The target is a lasso peptide biosynthesis PqqD family chaperone from Exiguobacterium.

Target sequence: MMETLKANRKFLRKEDILASEMDGELVMMSVTQGKYFSIGQSGVAIWGLLDQERTITELVHLLQERYEVDEETCRTEVTRFIELLVQKELVEVK

Starting minibinder sequence: MSALEKLREKAIKVTKFILRELGYKNFTVDYDDDDPNFFLITAVDDDGEEVVAEVELPGVNSPFNLIVIDIKPIN

Predicted structure:
């Protein structure tokens, strides 16, 4: 069951998530859920950008400043990833 | 090696790392024949206490490879 994300909704990583880098990947623990999560190197940049409230469009534009990726592809991938992070309660919707 | 097999190997390494940091050893990996994106790792600590890590791999279209690891006692 997917939630439609609007361009003006903001997303923020949750404060109860402890994160540490291992072999270039991010290992996260949700203190509230008592579960661990791991994401690959490309997701580390998105996680870092979510230390403040940001919209999908803001995330896409910041990633395009760092990486050579077209906007539409980046938006699709970021949107899918953010939806997953919200579903897993790693990121909150503001 | 397929993309799924590479991701599984990485997930095993990450899960073993977490389990070792928690004091567990002697890992046994059990695959689910019906769900290739899910597997278990069983481990034991120095006191003989056993845990199972339930590991869920991301779908094939995830460029960020979110792996979910849920560690539970066996007793």
């Amino acid at each position: 069951m997917m939630e439609t994300l609007k361009a003006n909704r903001k997303f923020l990583r949750k404060e109860d998530i402890l994160a540490s880098e291992m072999d270039g990947e991010l290992v996260m623990m949700s203190v509230t859920q008592g579960k661990y999560f791991s994401i690959g190197q490309s997701g580390v940049a998105i996680w870092g950008l979510l230390d403040q409230e940001r919209t999908i469009t803001e995330l896409v534009h910041l990633l395009q400043e760092r990486y050579e990726v077209d906007e539409e592809t980046c938006r699709t991938e970021v949107t899918r990833f953010i939806e997953l992070l919200v579903q897993k309660e790693l990121v909150e919707v503001k | 090696m397929s993309a799924l097999e590479k991701l599984r190997e990485k997930a095993i390494k990450v899960t073993k790392f977490i389990l070792r940091e928690l004091g567990y050893k002697n890992f046994t990996v059990d695959y689910d024949d019906d769900d290739p994106n899910f597997f278990l790792i069983t481990a034991v600590d120095d006191d003989g206490e056993e845990v199972v890590a339930e590991v869920e791999l991301p779908g094939v279209n995830s460029p960020f490879n979110l792996i979910v690891i849920d560690i539970k006692p066996i007793n």

However plausible they seem, all structures and binding effects here are computed predictions, not measurements.

## Variant 1

Problem: What does Leu66Lys, in the binder's fourth strand, do to the starting design?

Solution: It is predicted to destabilize the complex severely and is dropped. Leucine rests against the target's hydrophobic Phe37, Ile39 and Leu84, whereas the lysine variant cannot be placed reliably. Burying a charge there is probably costly.

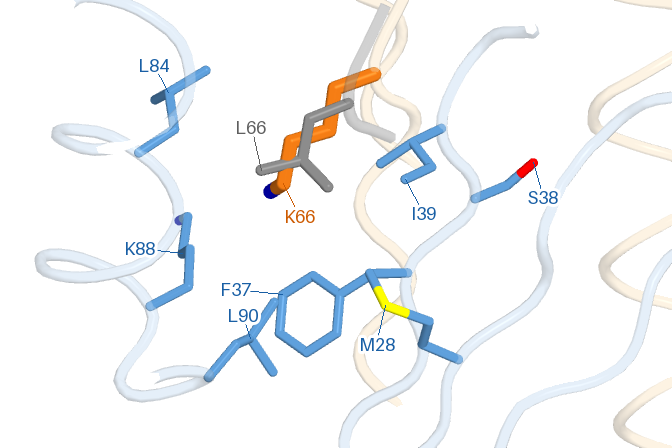
Leu66Lys, with the old side chain gray, the new one orange, and target residues, including Phe37, Ile39 and Leu84, blue. Dashes in these pictures mark polar contacts in a single prediction; the text follows the consensus of the predictions, so the two can differ.

## Variant 2

Problem: How does the starting design respond to Leu66Val and Ile71Arg, both in strand 4?

Solution: The modelled interaction gets much weaker, so neither is kept. The shorter Val66 touches target Phe81 and Leu84 but misses Phe37 and Ile39. Arg71 only grazes target Gly34 and Tyr36, where isoleucine lay against the tyrosine. Either loss of hydrophobic contact could be responsible.

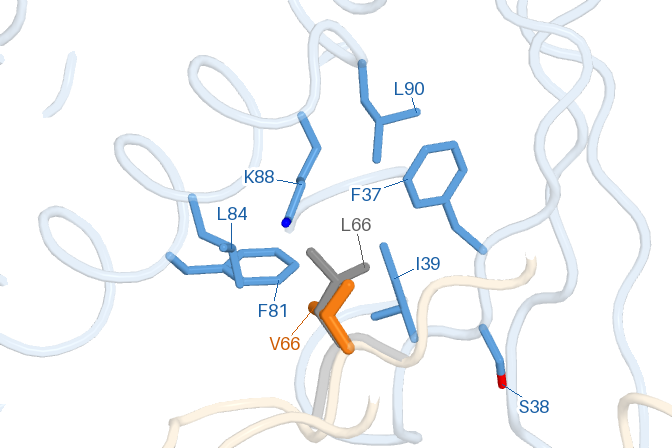
Leu66Val among target Phe37, Ile39, Phe81 and Leu84.

## Variant 3

Problem: What follows from Ile67Leu in the binder's fourth strand?

Solution: It is expected to reduce affinity and is discarded. Both residues touch target Ser38 and share a backbone hydrogen bond with it, so the contacts offer no explanation. Isoleucine's beta-branched shape may suit a strand better.

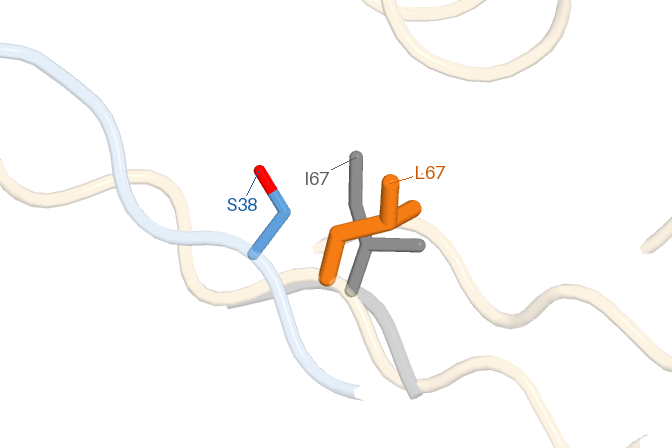
Ile67Leu beside target Ser38.

## Variant 4

Problem: How does the binder fare with Phe64Ile, in the loop before strand 4, plus Leu66Gln?

Solution: The pair is predicted to be highly deleterious, and the starting design stays. Phe64 originally meets target Ser42, Gly43, Ile46, Glu77 and Phe81, but the variant has no dependable binding arrangement. Polar glutamine may suit the hydrophobic patch around binder position 66 as poorly as lysine, though neither substitution is isolated.

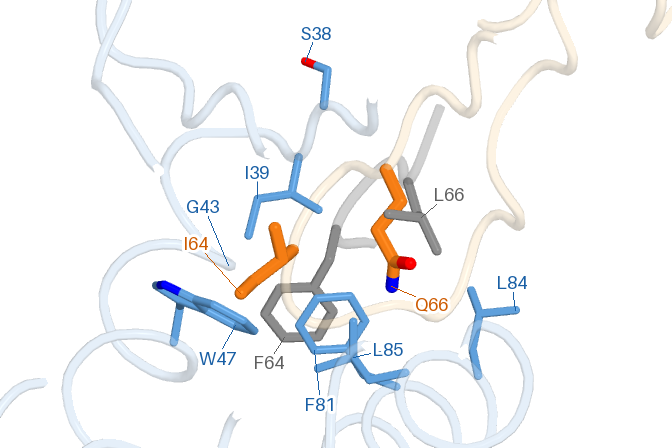
Phe64Ile and Leu66Gln, overlaid on the earlier design's pose, near target Ile39, Gly43, Phe81 and Leu84.

## Variant 5

Problem: What happens with Lys10Arg in the binder's first helix and Asn61Tyr in its loop?

Solution: Together they are predicted to stabilize the complex, giving a new best design so far. Arg10 keeps lysine's contact with target Glu25, adding a salt bridge to it and a hydrogen bond to target Ser38. Tyr61 only brushes target Arg80, losing asparagine's backbone hydrogen bond. Arginine's polar contacts may explain the gain, but the credit cannot be divided.

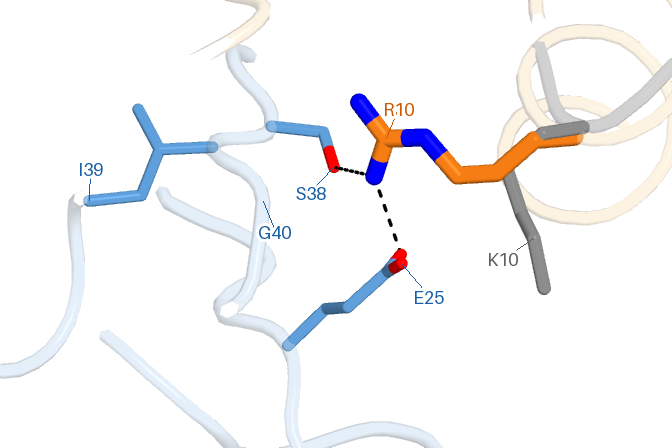
Lys10Arg with target Glu25 and Ser38.

## Variant 6

Problem: With Arg10 and Tyr61 carried forward, what does Ile18Leu in helix 1 do?

Solution: The modelled interaction gets weaker, so isoleucine stays. It touches both Val27 and Tyr36 on the target's strands, while leucine reaches only Tyr36. Since the two are equally large, shape seems to matter here.

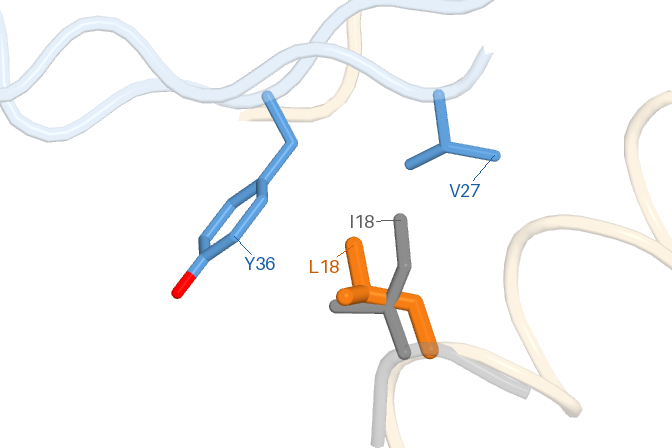
Ile18Leu next to target Val27 and Tyr36.

## Variant 7

Problem: How does combining the loop substitution Phe64Tyr with Ile67Leu affect the best design so far?

Solution: The combination is predicted to be harmful and is set aside. Tyr64 keeps phenylalanine's neighbours and adds a backbone hydrogen bond with target Gly40. Leu67 retains the backbone bond with target Ser38 and also leans on that residue. These contacts do not explain the decline, but variant 3 casts suspicion on Ile67Leu.

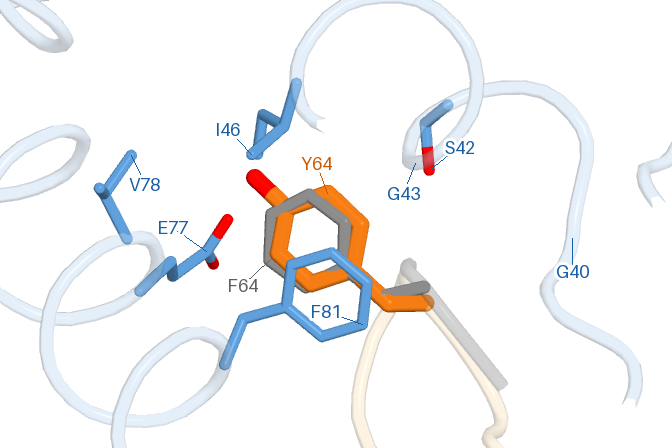
Phe64Tyr among target Gly40, Ile46, Glu77 and Phe81.

## Variant 8

Problem: What is the effect of Lys13Met in the binder's first helix with Ile69Gln in strand 4?

Solution: They are expected to reduce affinity sharply and are rejected. Met13 loses lysine's salt bridge to target Asp23 and most of its contact with Met22. Gln69 keeps the packing and backbone bond with target Tyr36 and adds hydrogen bonds to target Ser38 and the Phe37 backbone, while binder Arg10 loses its bond to Ser38. The new bonds apparently cannot repay the lost charge pair, the lost hydrophobic side chain, or both.

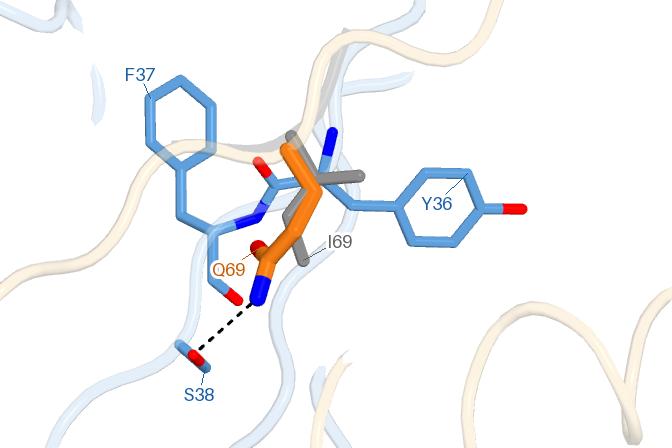
Ile69Gln alongside target Tyr36, Phe37 and Ser38.

## Variant 9

Problem: What does Phe64Tyr do alone in the binder's loop?

Solution: It is predicted to be neutral and is not adopted. Both rings meet the same target residues, and the added backbone bond with target Gly40 brings no evident advantage. This again points to Ile67Leu as the liability in variant 7.

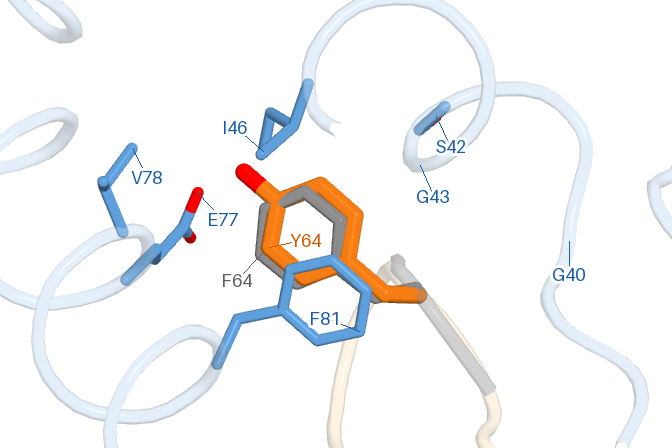
Phe64Tyr with target Gly40, Ser42, Gly43 and Phe81.

## Variant 10

Problem: What if Phe64Leu puts an aliphatic side chain at that loop position?

Solution: The modelled interaction gets stronger, and Leu64 joins the best design so far. It keeps target Ser42, Ile46, Glu77 and Phe81, gives up Gly43 and gains a backbone hydrogen bond to Arg80. Binder Ser62 now bonds to target Glu77, and binder Phe17 and Leu66 reach target Val27 and Leu90 respectively, although binder Arg10 releases target Ser38. The smaller side chain may let the binder settle differently.

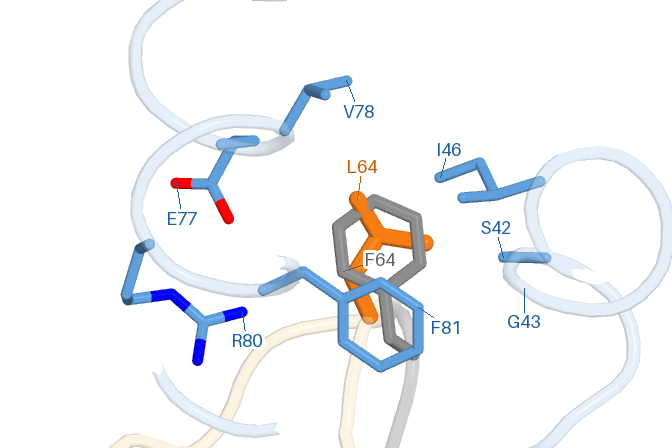
Phe64Leu amid target Ile46, Glu77, Arg80 and Phe81.

## Variant 11

Problem: How does this design respond to Phe17Tyr in helix 1?

Solution: The substitution is predicted to be harmless, but offers no gain and is left out. Either ring covers target Met22 and Val27, suggesting room for the hydroxyl. Binder Val60 loses contact with target Arg80 at no apparent cost.

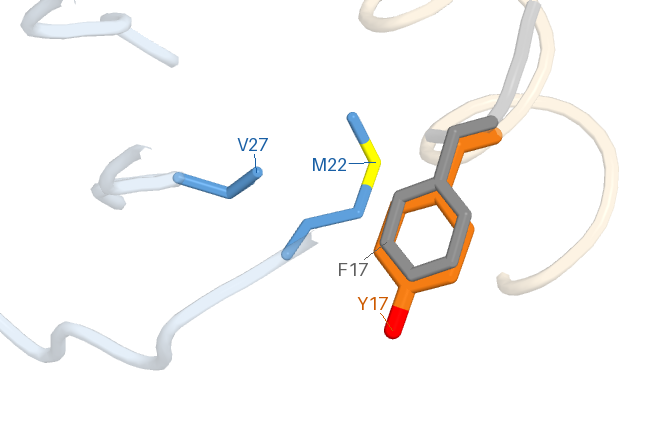
Phe17Tyr beside target Met22 and Val27.

## Variant 12

Problem: What comes of restoring two starting residues through Arg10Lys and Leu64Phe?

Solution: This is predicted to destabilize the complex, so Arg10 and Leu64 remain. Lys10 still forms the salt bridge with target Glu25, while Phe64 trades the backbone bond to target Arg80 for one with Gly40. Binder Phe17, Val60 and Ser62 lose their respective contacts with target Val27, Arg80 and Glu77. Those changes and variant 10 implicate the loop, without clearing Arg10Lys.

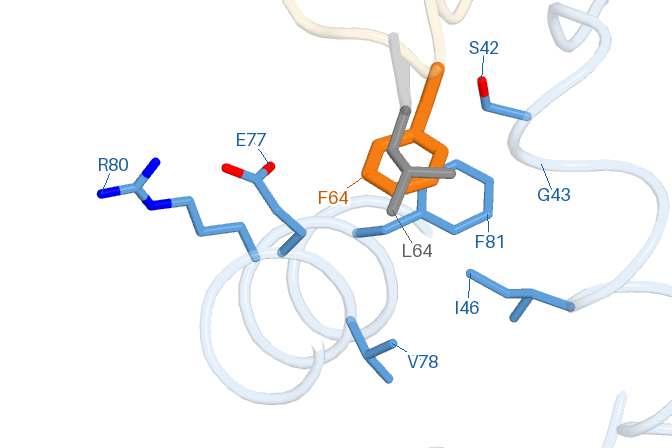
Leu64Phe near target Gly43, Glu77, Arg80 and Phe81.

## Variant 13

Problem: What if Leu64Phe is paired with Phe17Lys in the binder's first helix?

Solution: A large drop in affinity is expected, and neither is retained. Lys17 keeps target Met22, loses Val27 and forms a salt bridge with Asp23. Meanwhile, binder Lys13 loses both target Asp23 and Met22, binder Val14 leaves Met22, and Phe64 lacks the bond to target Arg80. The new lysine may merely displace an existing charge partner while disrupting hydrophobic packing, though its share is uncertain.

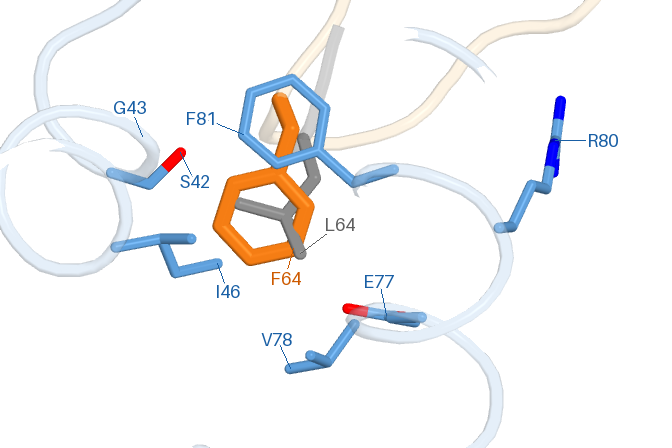
Leu64Phe with target Ser42, Ile46, Arg80 and Phe81.

## Variant 14

Problem: What does Pro58Phe do in the binder's third strand?

Solution: It is expected to enhance affinity and enters the best design so far. Proline makes no lasting target contact, whereas phenylalanine lies against Leu84 and Lys88 on a target helix. Binder Leu64 and Ile67 gain packing with target Val78 and Ser38 respectively, while binder Phe17 and Val60 lose target Val27 and Arg80. The ring probably extends the hydrophobic interface, since even lysine offers a nonpolar stem.

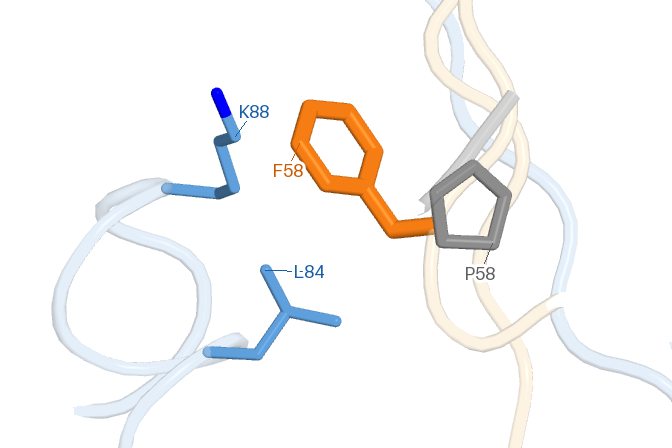
Pro58Phe against target Leu84 and Lys88.

## Variant 15

Problem: With Phe58 in place, how do Val14Leu in helix 1 and Ile71Met in strand 4 fare?

Solution: The modelled interaction is essentially unchanged, and neither is adopted. Leu14 meets target Val27 instead of Met22 and Ser38, while Met71 preserves contact with target Tyr36. Binder Arg10 regains its bond to target Ser38, but binder Lys13, Ile18 and Leu22 lose target Asp23, Val27 and Tyr36 respectively. Gains and losses may cancel.

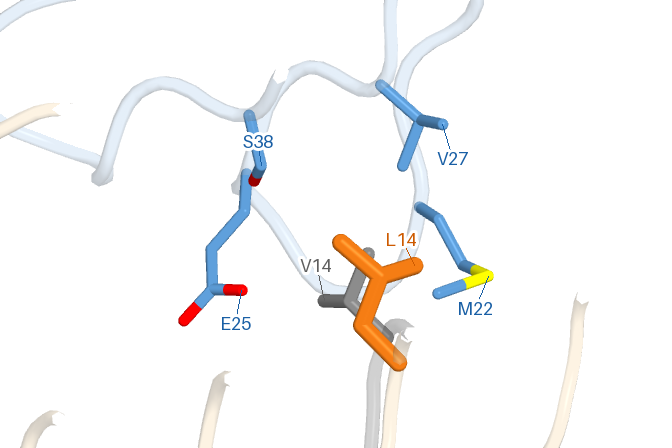
Val14Leu among target Met22, Glu25, Val27 and Ser38.

## Variant 16

Problem: What results from Leu64Phe together with Asn65Thr, at the start of the binder's fourth strand?

Solution: The pair is predicted to be neutral and is not carried forward. Asn65 only skims the target, whereas Thr65 makes a backbone hydrogen bond with target Gly40. Phe64 adds target Gly43 but loses the bond to Arg80, and binder Pro63 picks up target Glu77. The exchange appears roughly even.

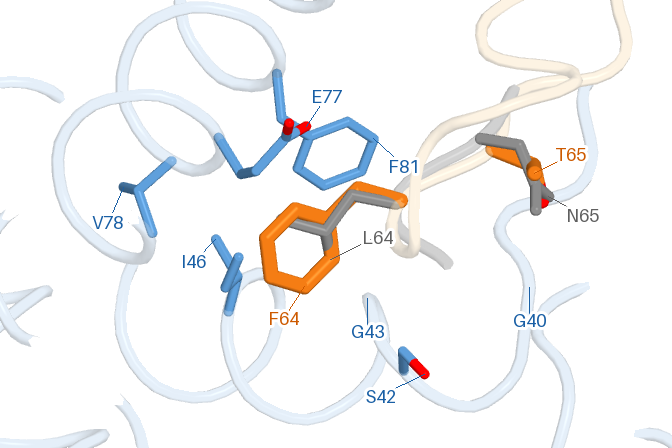
Leu64Phe and Asn65Thr near target Gly40, Gly43, Glu77 and Phe81.

## Variant 17

Problem: How does Leu22Val in helix 1 affect the best design so far?

Solution: Little change in affinity is expected, and leucine stays. The shorter valine loses contact with target Tyr36, suggesting that this contact contributes little, perhaps because binder Ile18, Ile69 and Ile71 also cover that tyrosine.

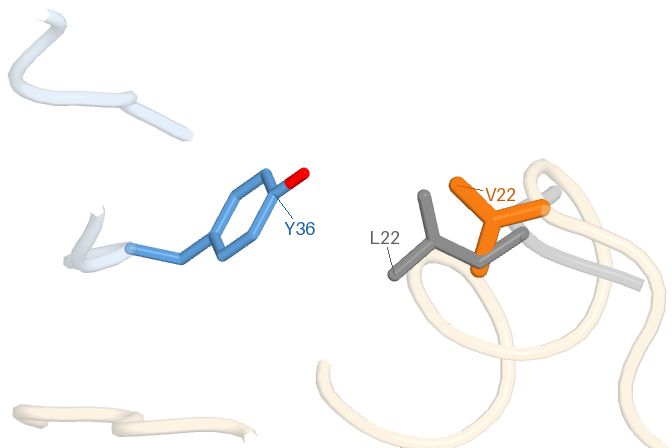
Leu22Val beside target Tyr36.

## Variant 18

Problem: What does Leu64Phe do alone in the design carrying Phe58?

Solution: It is predicted to be neutral, so Leu64 is retained. As in variant 16, the bond to target Arg80 disappears, while the ring meets target Gly43 and binder Pro63 meets target Glu77. Leucine's advantage in variant 10 thus seems to depend on context, fading once Phe58 is present.

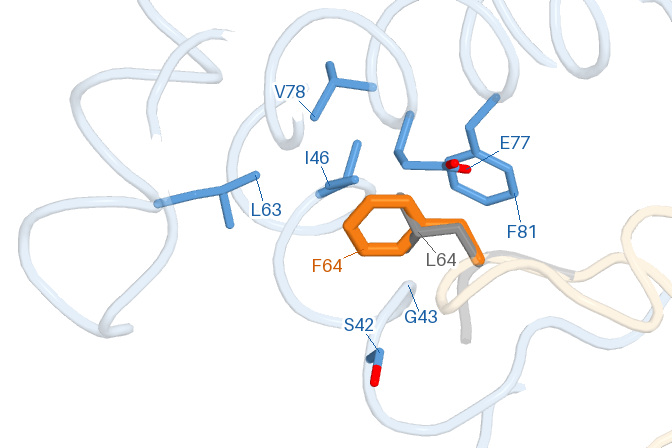
Leu64Phe amid target Gly43, Ile46, Val78 and Phe81.

## Variant 19

Problem: What happens with Leu22Ile in the binder's first helix and Gly59Trp in its loop?

Solution: They are predicted to be very harmful and are discarded. Ile22 scarcely reaches target Tyr36, and Trp59 finds no stable partner where glycine lightly touched target Arg80. Binder Ser62 and Leu64 both lose hydrogen bonds to Arg80, and Leu64 also leaves target Val78. Because position 22 tolerates valine, distortion of the loop by bulky tryptophan is the likelier cause, though it is not tested alone.

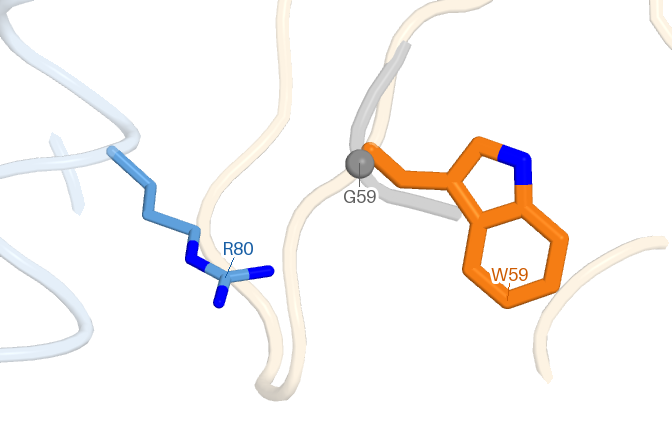
Gly59Trp near target Arg80.

## What the target wants

The best design overall is variant 14, carrying Lys10Arg, Pro58Phe, Asn61Tyr and Phe64Leu. Its interface is confidently predicted, and its modelled interaction is much stronger than the starting design's.

Final sequence: MSALEKLRERAIKVTKFILRELGYKNFTVDYDDDDPNFFLITAVDDDGEEVVAEVELFGVYSPLNLIVIDIKPIN

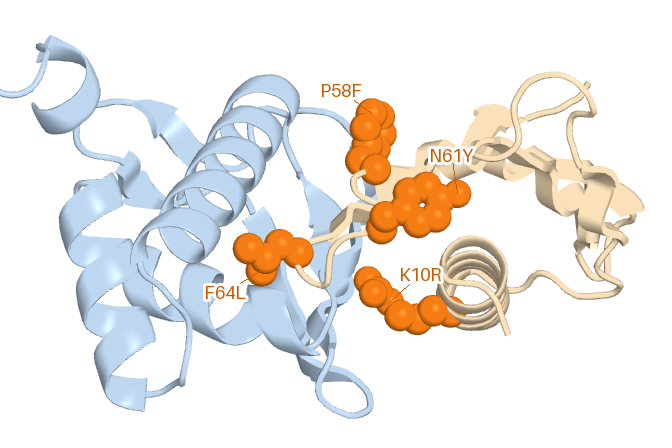
The final complex, with the target pale blue, the binder pale orange and side chains that differ from the start as orange spheres.

The predictions favor a binder strand that pairs its backbone with target Ser38 and Tyr36 through Ile67 and Ile69, with isoleucine preferred to leucine at 67. Beside it, binder Leu66 fills the hydrophobic patch around target Phe37, Leu84, Leu85 and Leu90, and an aromatic ring at binder position 58 extends the cover over target Leu84 and Lys88. In the binder's loop, position 64 suits a sizeable hydrophobic residue, with leucine matching or bettering phenylalanine, and Gly59 may help the loop bond to target Arg80.

On the binder's helix, the favored arrangement has positive side chains at 10 and 13 facing target Glu25 and Asp23, an aromatic ring at 17 over target Met22, and isoleucine at 18 spanning target Val27 and Tyr36. Binder position 22 tolerates valine, and positions 14 and 71 together accept other hydrophobic residues.

The predictions argue against lysine at binder position 66 and leucine at 18 or 67. Less certainly, since the evidence comes from paired substitutions, they also disfavor a shorter or polar residue at 66, charged or polar replacements for Phe17, Ile69 or Ile71, loss of the charge at 13, and bulk at 59.